# Side-chain replacements in a minibinder for an FCD domain-containing protein

The target was an FCD domain-containing protein from Gammaproteobacteria.

Target sequence: GEVAFAAVRVDELLLARANMEAMLVSLAIARGGDEWEADVLAKAHLLSKLEACDASEKMLDEWDLRHQAFHTAIVAGCGSYYLLQMRERLFDLAARYRFIWLRRT

Starting binder sequence: MLREILREALEIMLKVLNSEITVEEAKEAFKELFEEKAEETGDEKAIKIFEELLKVFVGLAFLAKNFGSDDEEDEEEKRELMRFI

In silico complex, binder last:
């Protein structure tokens, strides 16, 4: 269950996330053009308008959406549908752990 | 100008993710990049954008390497960084 999520696999998950992000960022730098750059900057701007420590549940949900959009925009320049699908699974798993962890602490 | 700053920031982040530099070296490189470009342009928006990039990638690199540590300082930093991954 969720307890097994929290304790045993988090180090493995974060290592996989870091390696996947590195590969995708490398490809995005090599392949990304003006539209990719503009999208990354737009998402960073939108995220920066929110305070991550707002106590409202609606603001935390909005922060998560903009945060996800920012991460996704960076790697979207990689040019590979299948790599992006695999990365999304790792991102979703990490987000579930982050969501549980932040609400308990 | 902003395009070039973005690419330089992403290259620093790539190095820390690949363990080519330490987290502390990445933080120093980001500070130097931001200070150099802020003085040249006065572009406060660029600084804020790159602060968000720093949180994302430095946090991920740190957590991937240090999540299992028992140190009290590491636990506090894990808490602060977990939000941004």
């Amino acid at each position: 269950g969720e307890v097994a999520f929290a304790a045993v696999r988090v180090d493995e998950l974060l290592l996989a996330r870091a390696n996947m992000e590195a590969m995708l960022v490398s490809l995005a730098i090599a392949r990304g053009g003006d539209e990719w750059e503009a999208d990354v900057l737009a998402k960073a701007h939108l995220l920066s308008k929110l305070e991550a420590c707002d106590a409202s549940e609606k603001m935390l949900d909005e922060w998560d959406l903009r945060h996800q959009a920012f991460h996704t925009a960076i790697v979207a320049g990689c040019g590979s549908y299948y790599l992006l699908q695999m990365r999304e699974r790792l991102f979703d798993l990490a987000a579930r752990y982050r969501f549980i962890w932040l609400r308990r602490t | 100008m902003l395009r070039e700053i973005l690419r330089e920031a992403l290259e620093i982040m790539l190095k820390v993710l690949n363990s080519e530099i330490t987290v502390e070296e990445a933080k120093e490189a980001f500070k130097e990049l931001f200070e150099e470009k802020a003085e040249e342009t006065g572009d406060e928006k660029a600084i804020k954008i790159f602060e968000e990039l720093l949180k994302v990638f430095v946090g991920l690199a740190f957590l991937a390497k240090n999540f299992g540590s028992d140190d009290e300082e590491d636990e506090e930093e894990k808490r602060e960084l977990m939000r941004f991954i």

No experiment stands behind the structures or binding outcomes described here; all are computed predictions.

## Alanine in place of Lys78 and tryptophan in place of Arg83

Next to the starting design, the variant with these two replacements in binder helix 4 was predicted to bind equally well. Position 78 only grazed target Trp101 with either side chain. Arg83 had rested against target Trp63 and Leu102, whereas the bulkier tryptophan retained only Leu102. Neither replacement was kept.

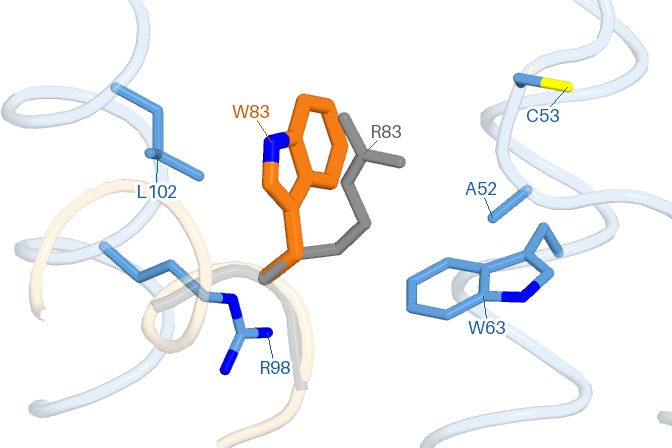
Tryptophan (orange) in place of binder Arg83 (gray), with target residues including Trp63, Arg98 and Leu102 in blue. Each close-up shows one of several predicted models, with close polar atoms joined by dashes; the text follows the consensus of the predictions, so the two can differ.

## Arginine in place of Leu17

With arginine at this helix 1 position, predicted binding was on par with that of the starting design. The leucine had lain against target Ala18, Glu21 and Ala22; the arginine instead formed a hydrogen bond to target Asn19, and the binder shifted. The new interactions may have offset the lost ones. Leucine stayed.

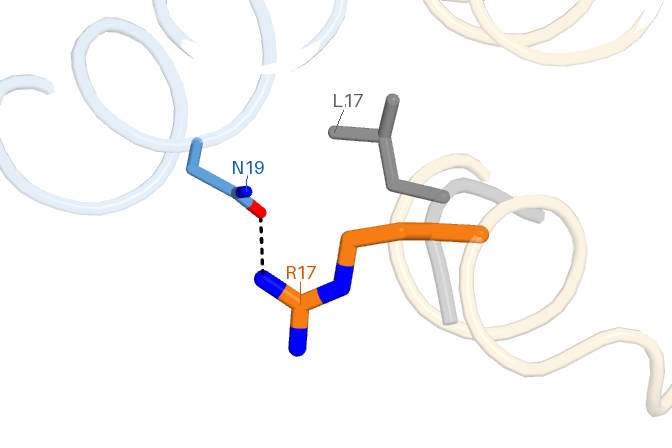
Arginine in place of binder Leu17 near target Asn19, with the old binder laid onto the new pose.

## Leucine in place of Phe67

By the model's reckoning, this loop variant was as good a binder as the starting design. The phenyl ring had covered target Val10, Asp11 and Leu14, while the smaller leucine met target Leu15 instead. An aromatic ring appeared dispensable here, but the replacement was not adopted.

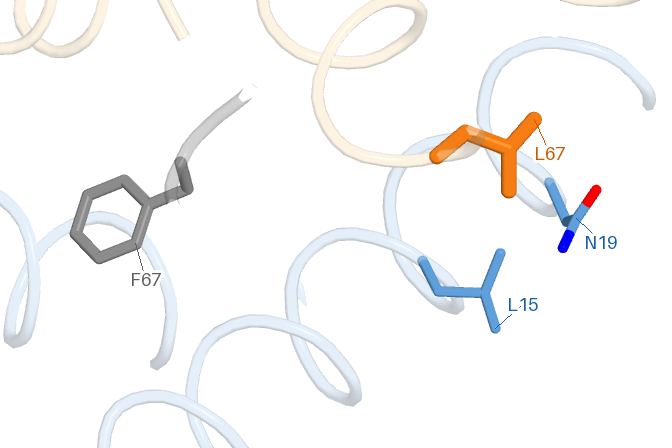
Leucine in place of binder Phe67 near target Leu15 and Asn19, with the old binder laid onto the new pose.

## Tyrosine in place of Phe84

Tyrosine at this helix 4 position left predicted binding as it was. Both rings leaned on target Trp63, and both residues formed backbone hydrogen bonds to target His67 and His71. Such bonds need no side-chain hydroxyl, which may explain the indifference. Phe84 was retained.

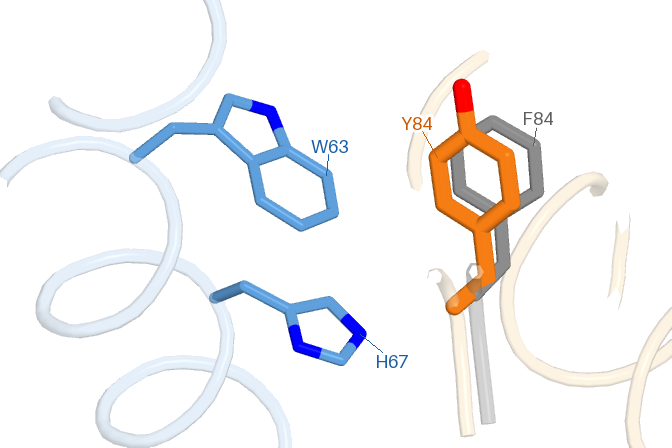
Tyrosine in place of binder Phe84, with target Trp63 and His67.

## Phenylalanine in place of Arg79

Compared with the starting design, this helix 4 variant was expected to bind about as well. Arginine had lain against target Trp101; phenylalanine did likewise and also reached target Thr105. The contact apparently required no positive charge, and the design stayed unchanged.

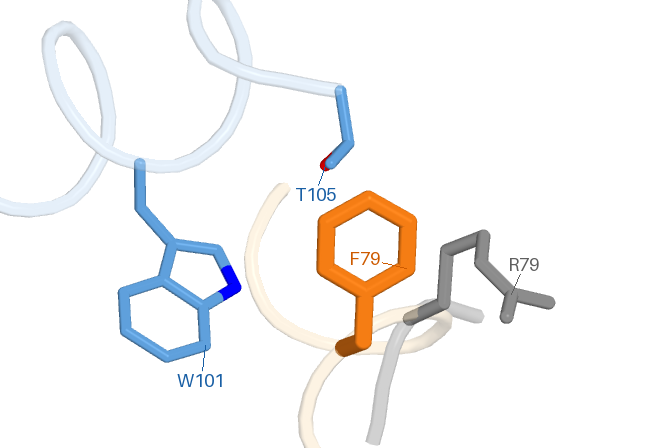
Phenylalanine in place of binder Arg79, with target Trp101 and Thr105.

## Arginine in place of Leu17 and valine in place of Ile85

The computed binding of this double variant matched that of the starting design. In helix 1, arginine again traded the leucine's packing for a hydrogen bond to target Asn19. At the binder's C terminus, valine preserved the backbone hydrogen bond to target Arg17, an interaction that need not depend on side-chain length. Neither replacement was carried forward.

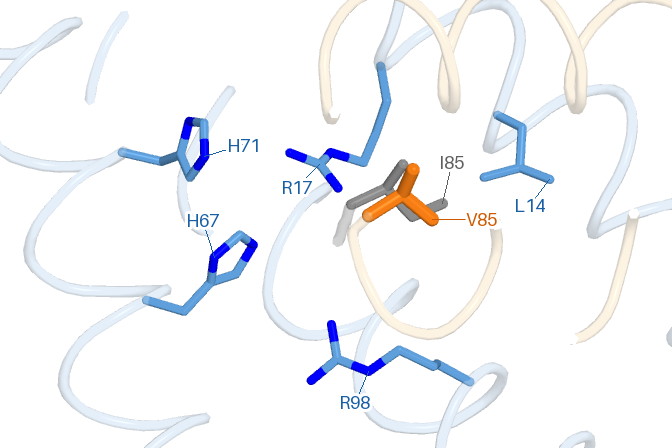
Valine in place of binder Ile85, with target residues including Arg17, His67 and Arg98.

## Glycine in place of Val56

The model judged this helix 3 variant the equal of the starting design. Valine had fitted against target Phe70 and His71, whereas glycine made only glancing contact with His71. The contacts did not explain why the loss was tolerated. Valine remained.

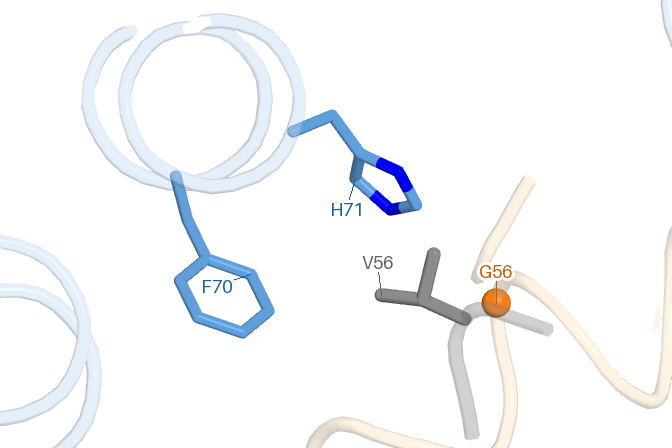
Glycine in place of binder Val56, with target Phe70 and His71.

## Phenylalanine in place of Met13

Phenylalanine at this helix 1 position strengthened predicted binding. Methionine had made no lasting contact with the target, but the ring settled onto target Ala18 and Ala22. Alanines one helical turn apart leave a shallow nonpolar surface, which a rigid ring probably covered better than a flexible chain.

The binder also shifted: its Leu2 gained contact with target Trp36, Glu37 and Val40, while its Arg3 lost a salt bridge to target Asp34. This variant became the best design so far.

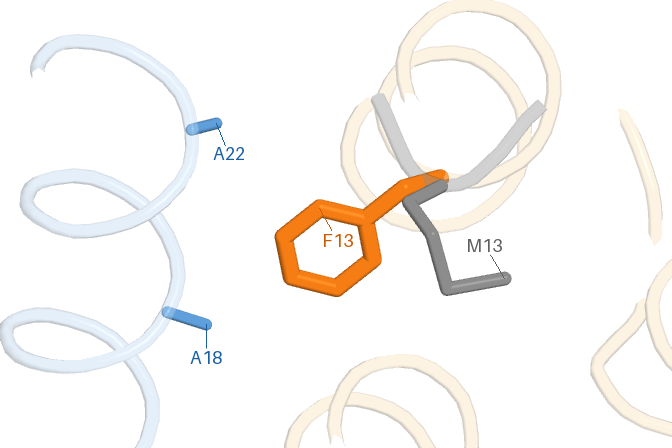
Phenylalanine in place of binder Met13 near target Ala18 and Ala22, with the old binder laid onto the new pose.

## Glutamine in place of Leu60

Next to the best design so far, this helix 3 variant was predicted to bind worse. Leucine had nestled against target Arg17, Ala18 and Glu21, which glutamine merely brushed. Despite their charged tips, arginine and glutamate have hydrocarbon stems, and these plausibly suited a nonpolar partner better than an amide. Leucine was kept.

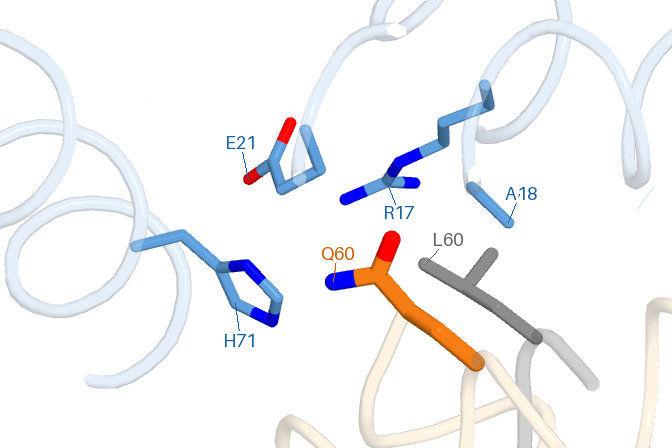
Glutamine in place of binder Leu60, with target Arg17, Ala18, Glu21 and His71.

## Leucine in place of Glu52

For this helix 3 variant, computed binding was stronger than that of the best design so far. Glutamate had lain against target Leu47 and Phe70; leucine held those contacts and added target Ala44. A carboxylate is costly to withdraw from water, so a hydrocarbon side chain probably matched this nonpolar patch better. Leu52 joined Phe13 in the binder.

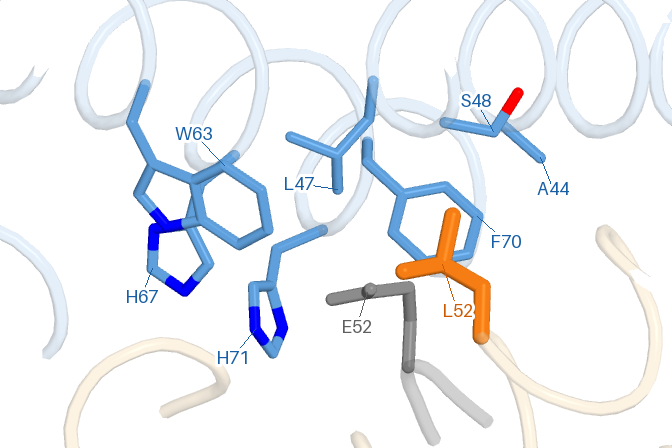
Leucine in place of binder Glu52, with target residues including Ala44, Leu47 and Phe70.

## Valine in place of Leu10

By the model's reckoning, this helix 1 variant was a weaker binder than the best design so far. Leucine had spanned target Ala22, Val25, Ser26 and Ile29, but valine reached only Val25 and Ile29. Its shorter reach, perhaps along with its lower preference for helices, was the likely cause. The replacement was discarded.

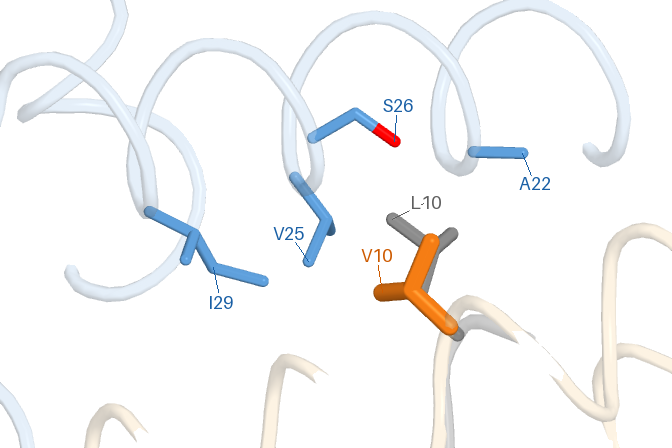
Valine in place of binder Leu10, with target Ala22, Val25, Ser26 and Ile29.

## Methionine in place of Phe13 and glycine in place of Ala26

Together, these replacements greatly weakened predicted binding. Restoring methionine removed the ring's contacts with target Ala18 and Ala22. Binder position 26, in helix 2, had no persistent target contact before or after, although glycine can destabilize a helix. The loss agreed with the earlier benefit of Phe13, but the share due to each replacement could not be separated. Both were dropped.

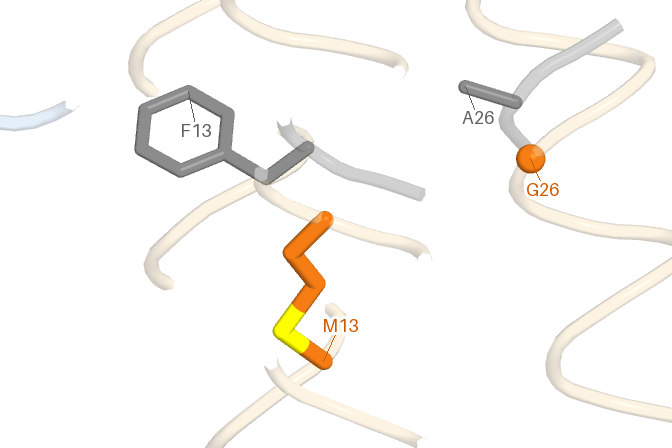
Methionine in place of binder Phe13 and glycine in place of binder Ala26, with the old binder laid onto the new pose.

## Proline in place of Leu60

Set against the best design so far, the proline variant was expected to bind far worse. The binder moved on the target, and position 60 left target Glu21 for target Glu51. Proline lacks the amide hydrogen needed for helical hydrogen bonding, so it may have distorted helix 3 as well as removing the leucine's packing. Leu60 stayed.

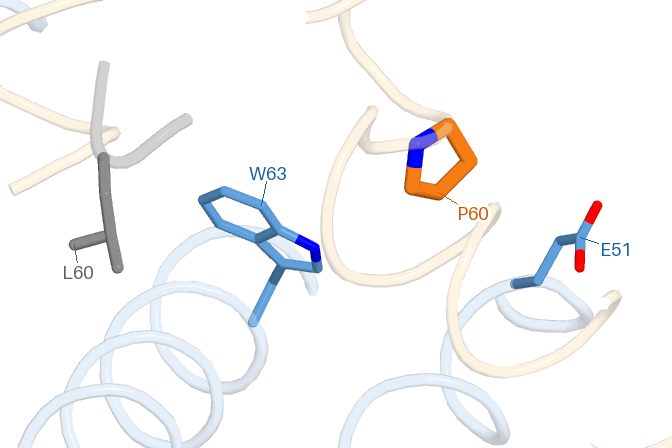
Proline in place of binder Leu60 near target Glu51 and Trp63, with the old binder laid onto the new pose.

## Lysine in place of Arg79

The modelled binding of this helix 4 variant was level with that of the best design so far. In that design, arginine touched target Trp101 and Leu102 and hydrogen-bonded to the Leu102 backbone, but sat near the like charge of target Arg104. Lysine kept only the Trp101 contact, so lost attraction and relieved repulsion may have cancelled. Arginine was retained.

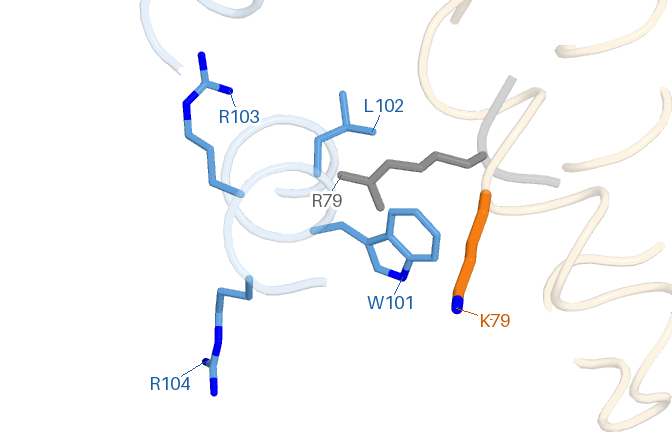
Lysine in place of binder Arg79, with target residues including Trp101, Leu102 and Arg104.

## Glutamine in place of Leu14 and asparagine in place of Gly68

The model rated this double variant a stronger binder than the best design so far. In helix 1, position 14 only skimmed target Ala22 with either side chain. In the loop, glycine had lacked a stable partner, whereas asparagine lay against target Asp11 and formed a hydrogen bond to it.

An amide donating to a carboxylate offered a plausible explanation, but neither replacement was tried alone, and contacts elsewhere also changed. Both were carried forward.

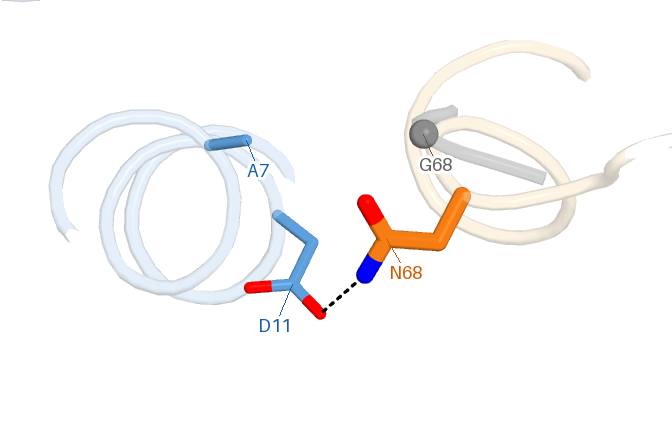
Asparagine in place of binder Gly68, with target Ala7 and Asp11.

## Valine in place of Leu60

Valine at this helix 3 position left predicted binding essentially unchanged. It maintained the leucine's contacts with target Arg17 and Ala18 while giving up Glu21. Taken with the glutamine and proline variants, this suggested that nonpolar character and an intact helix mattered more here than length. Leucine remained.

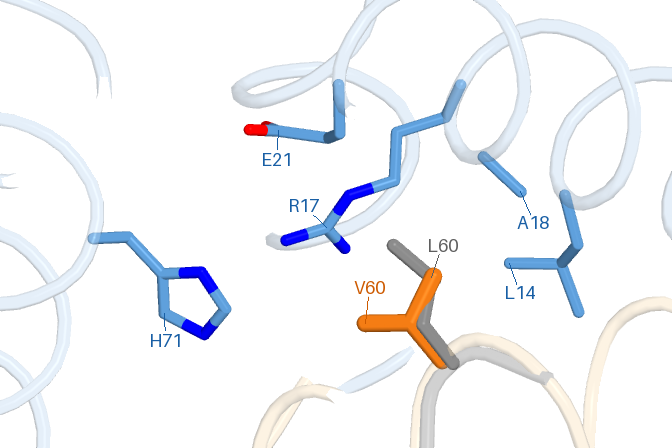
Valine in place of binder Leu60, with target residues including Arg17, Ala18 and Glu21.

## Tyrosine in place of Phe67

Next to the best design so far, this loop variant was predicted to bind equally well. Tyrosine still covered target Val10, Asp11 and Leu14, but lost the contact that phenylalanine made with target Tyr97 in that design. The position again seemed tolerant, and phenylalanine was kept.

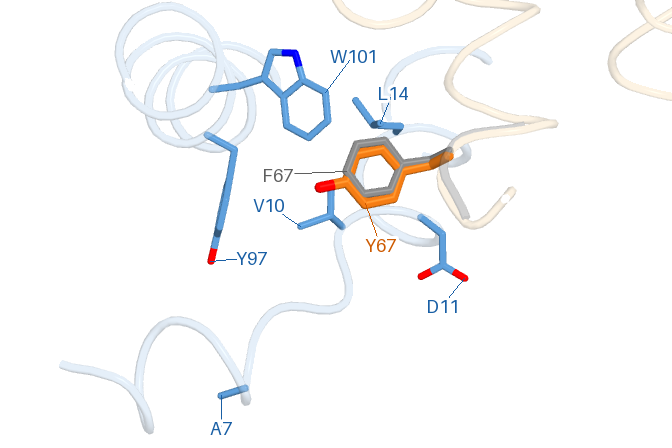
Tyrosine in place of binder Phe67, with target residues including Val10, Asp11, Leu14 and Tyr97.

## Tryptophan in place of Phe57 and glutamate in place of Asn68

With both replacements, computed binding was weaker than that of the best design so far. In helix 3, tryptophan preserved the contact with target Val25 and added target His71. In the loop, glutamate lost the asparagine's hydrogen bond and packing with target Asp11. Repulsion between carboxylates or crowding by the larger ring could have contributed, and the variant did not distinguish them. Neither replacement was adopted.

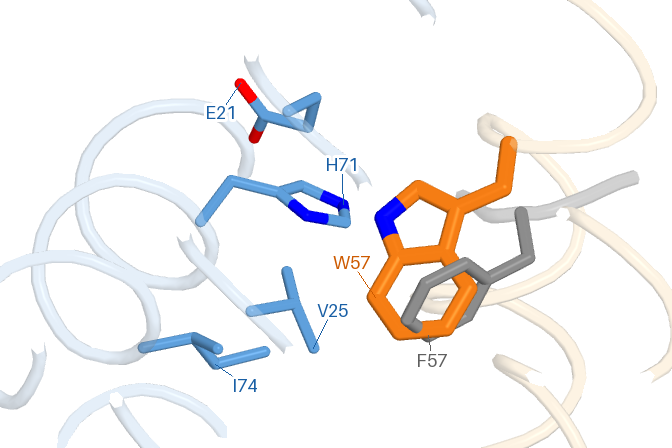
Tryptophan in place of binder Phe57, with target Glu21, Val25, His71 and Ile74.

## The final design

The best design overall carried phenylalanine in place of Met13, glutamine in place of Leu14, leucine in place of Glu52 and asparagine in place of Gly68. It was predicted to bind far better than the starting design, and its interface was modelled with confidence.

Final binder sequence: MLREILREALEIFQKVLNSEITVEEAKEAFKELFEEKAEETGDEKAIKIFELLLKVFVGLAFLAKNFNSDDEEDEEEKRELMRFI

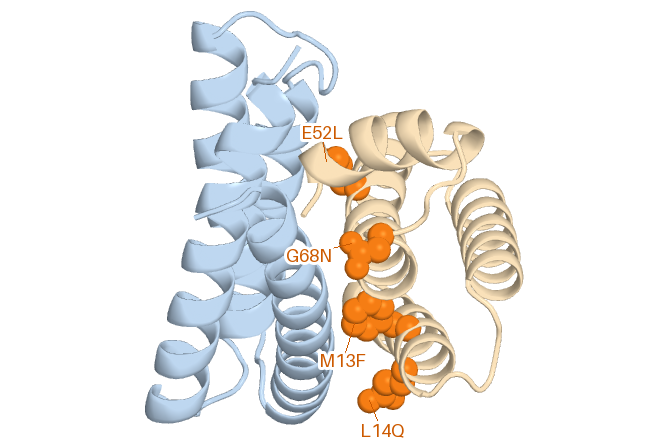
The final complex, with the target in pale blue, the binder in pale orange and the side chains that differ from the start as orange spheres.

## What the predictions favored

The predictions favored nonpolar side chains where binder helices 1 and 3 met the target's helices. These were an aromatic ring at position 13 over target Ala18 and Ala22, the reach of leucine at position 10 toward target Ala22, Val25 and Ser26, and leucine at position 52 beside target Leu47 and Phe70. Position 60, against target Arg17 and Ala18, accepted leucine or valine. In the loop, asparagine at position 68 facing target Asp11 was favored, though only tested alongside binder Gln14.

Binder helix 4 and the C terminus supplied packing against target Trp63 and Trp101, and backbone hydrogen bonds to target residues including Arg17, His67 and His71. The replacements tried there made little predicted difference, as did those at binder positions 17, 56 and 67.

The predictions argued against shortening binder Leu10 to valine and against glutamine or, especially, proline at position 60. They also disfavored tryptophan at position 57 combined with glutamate at 68, and strongly disfavored losing the ring at position 13 while placing glycine in helix 2.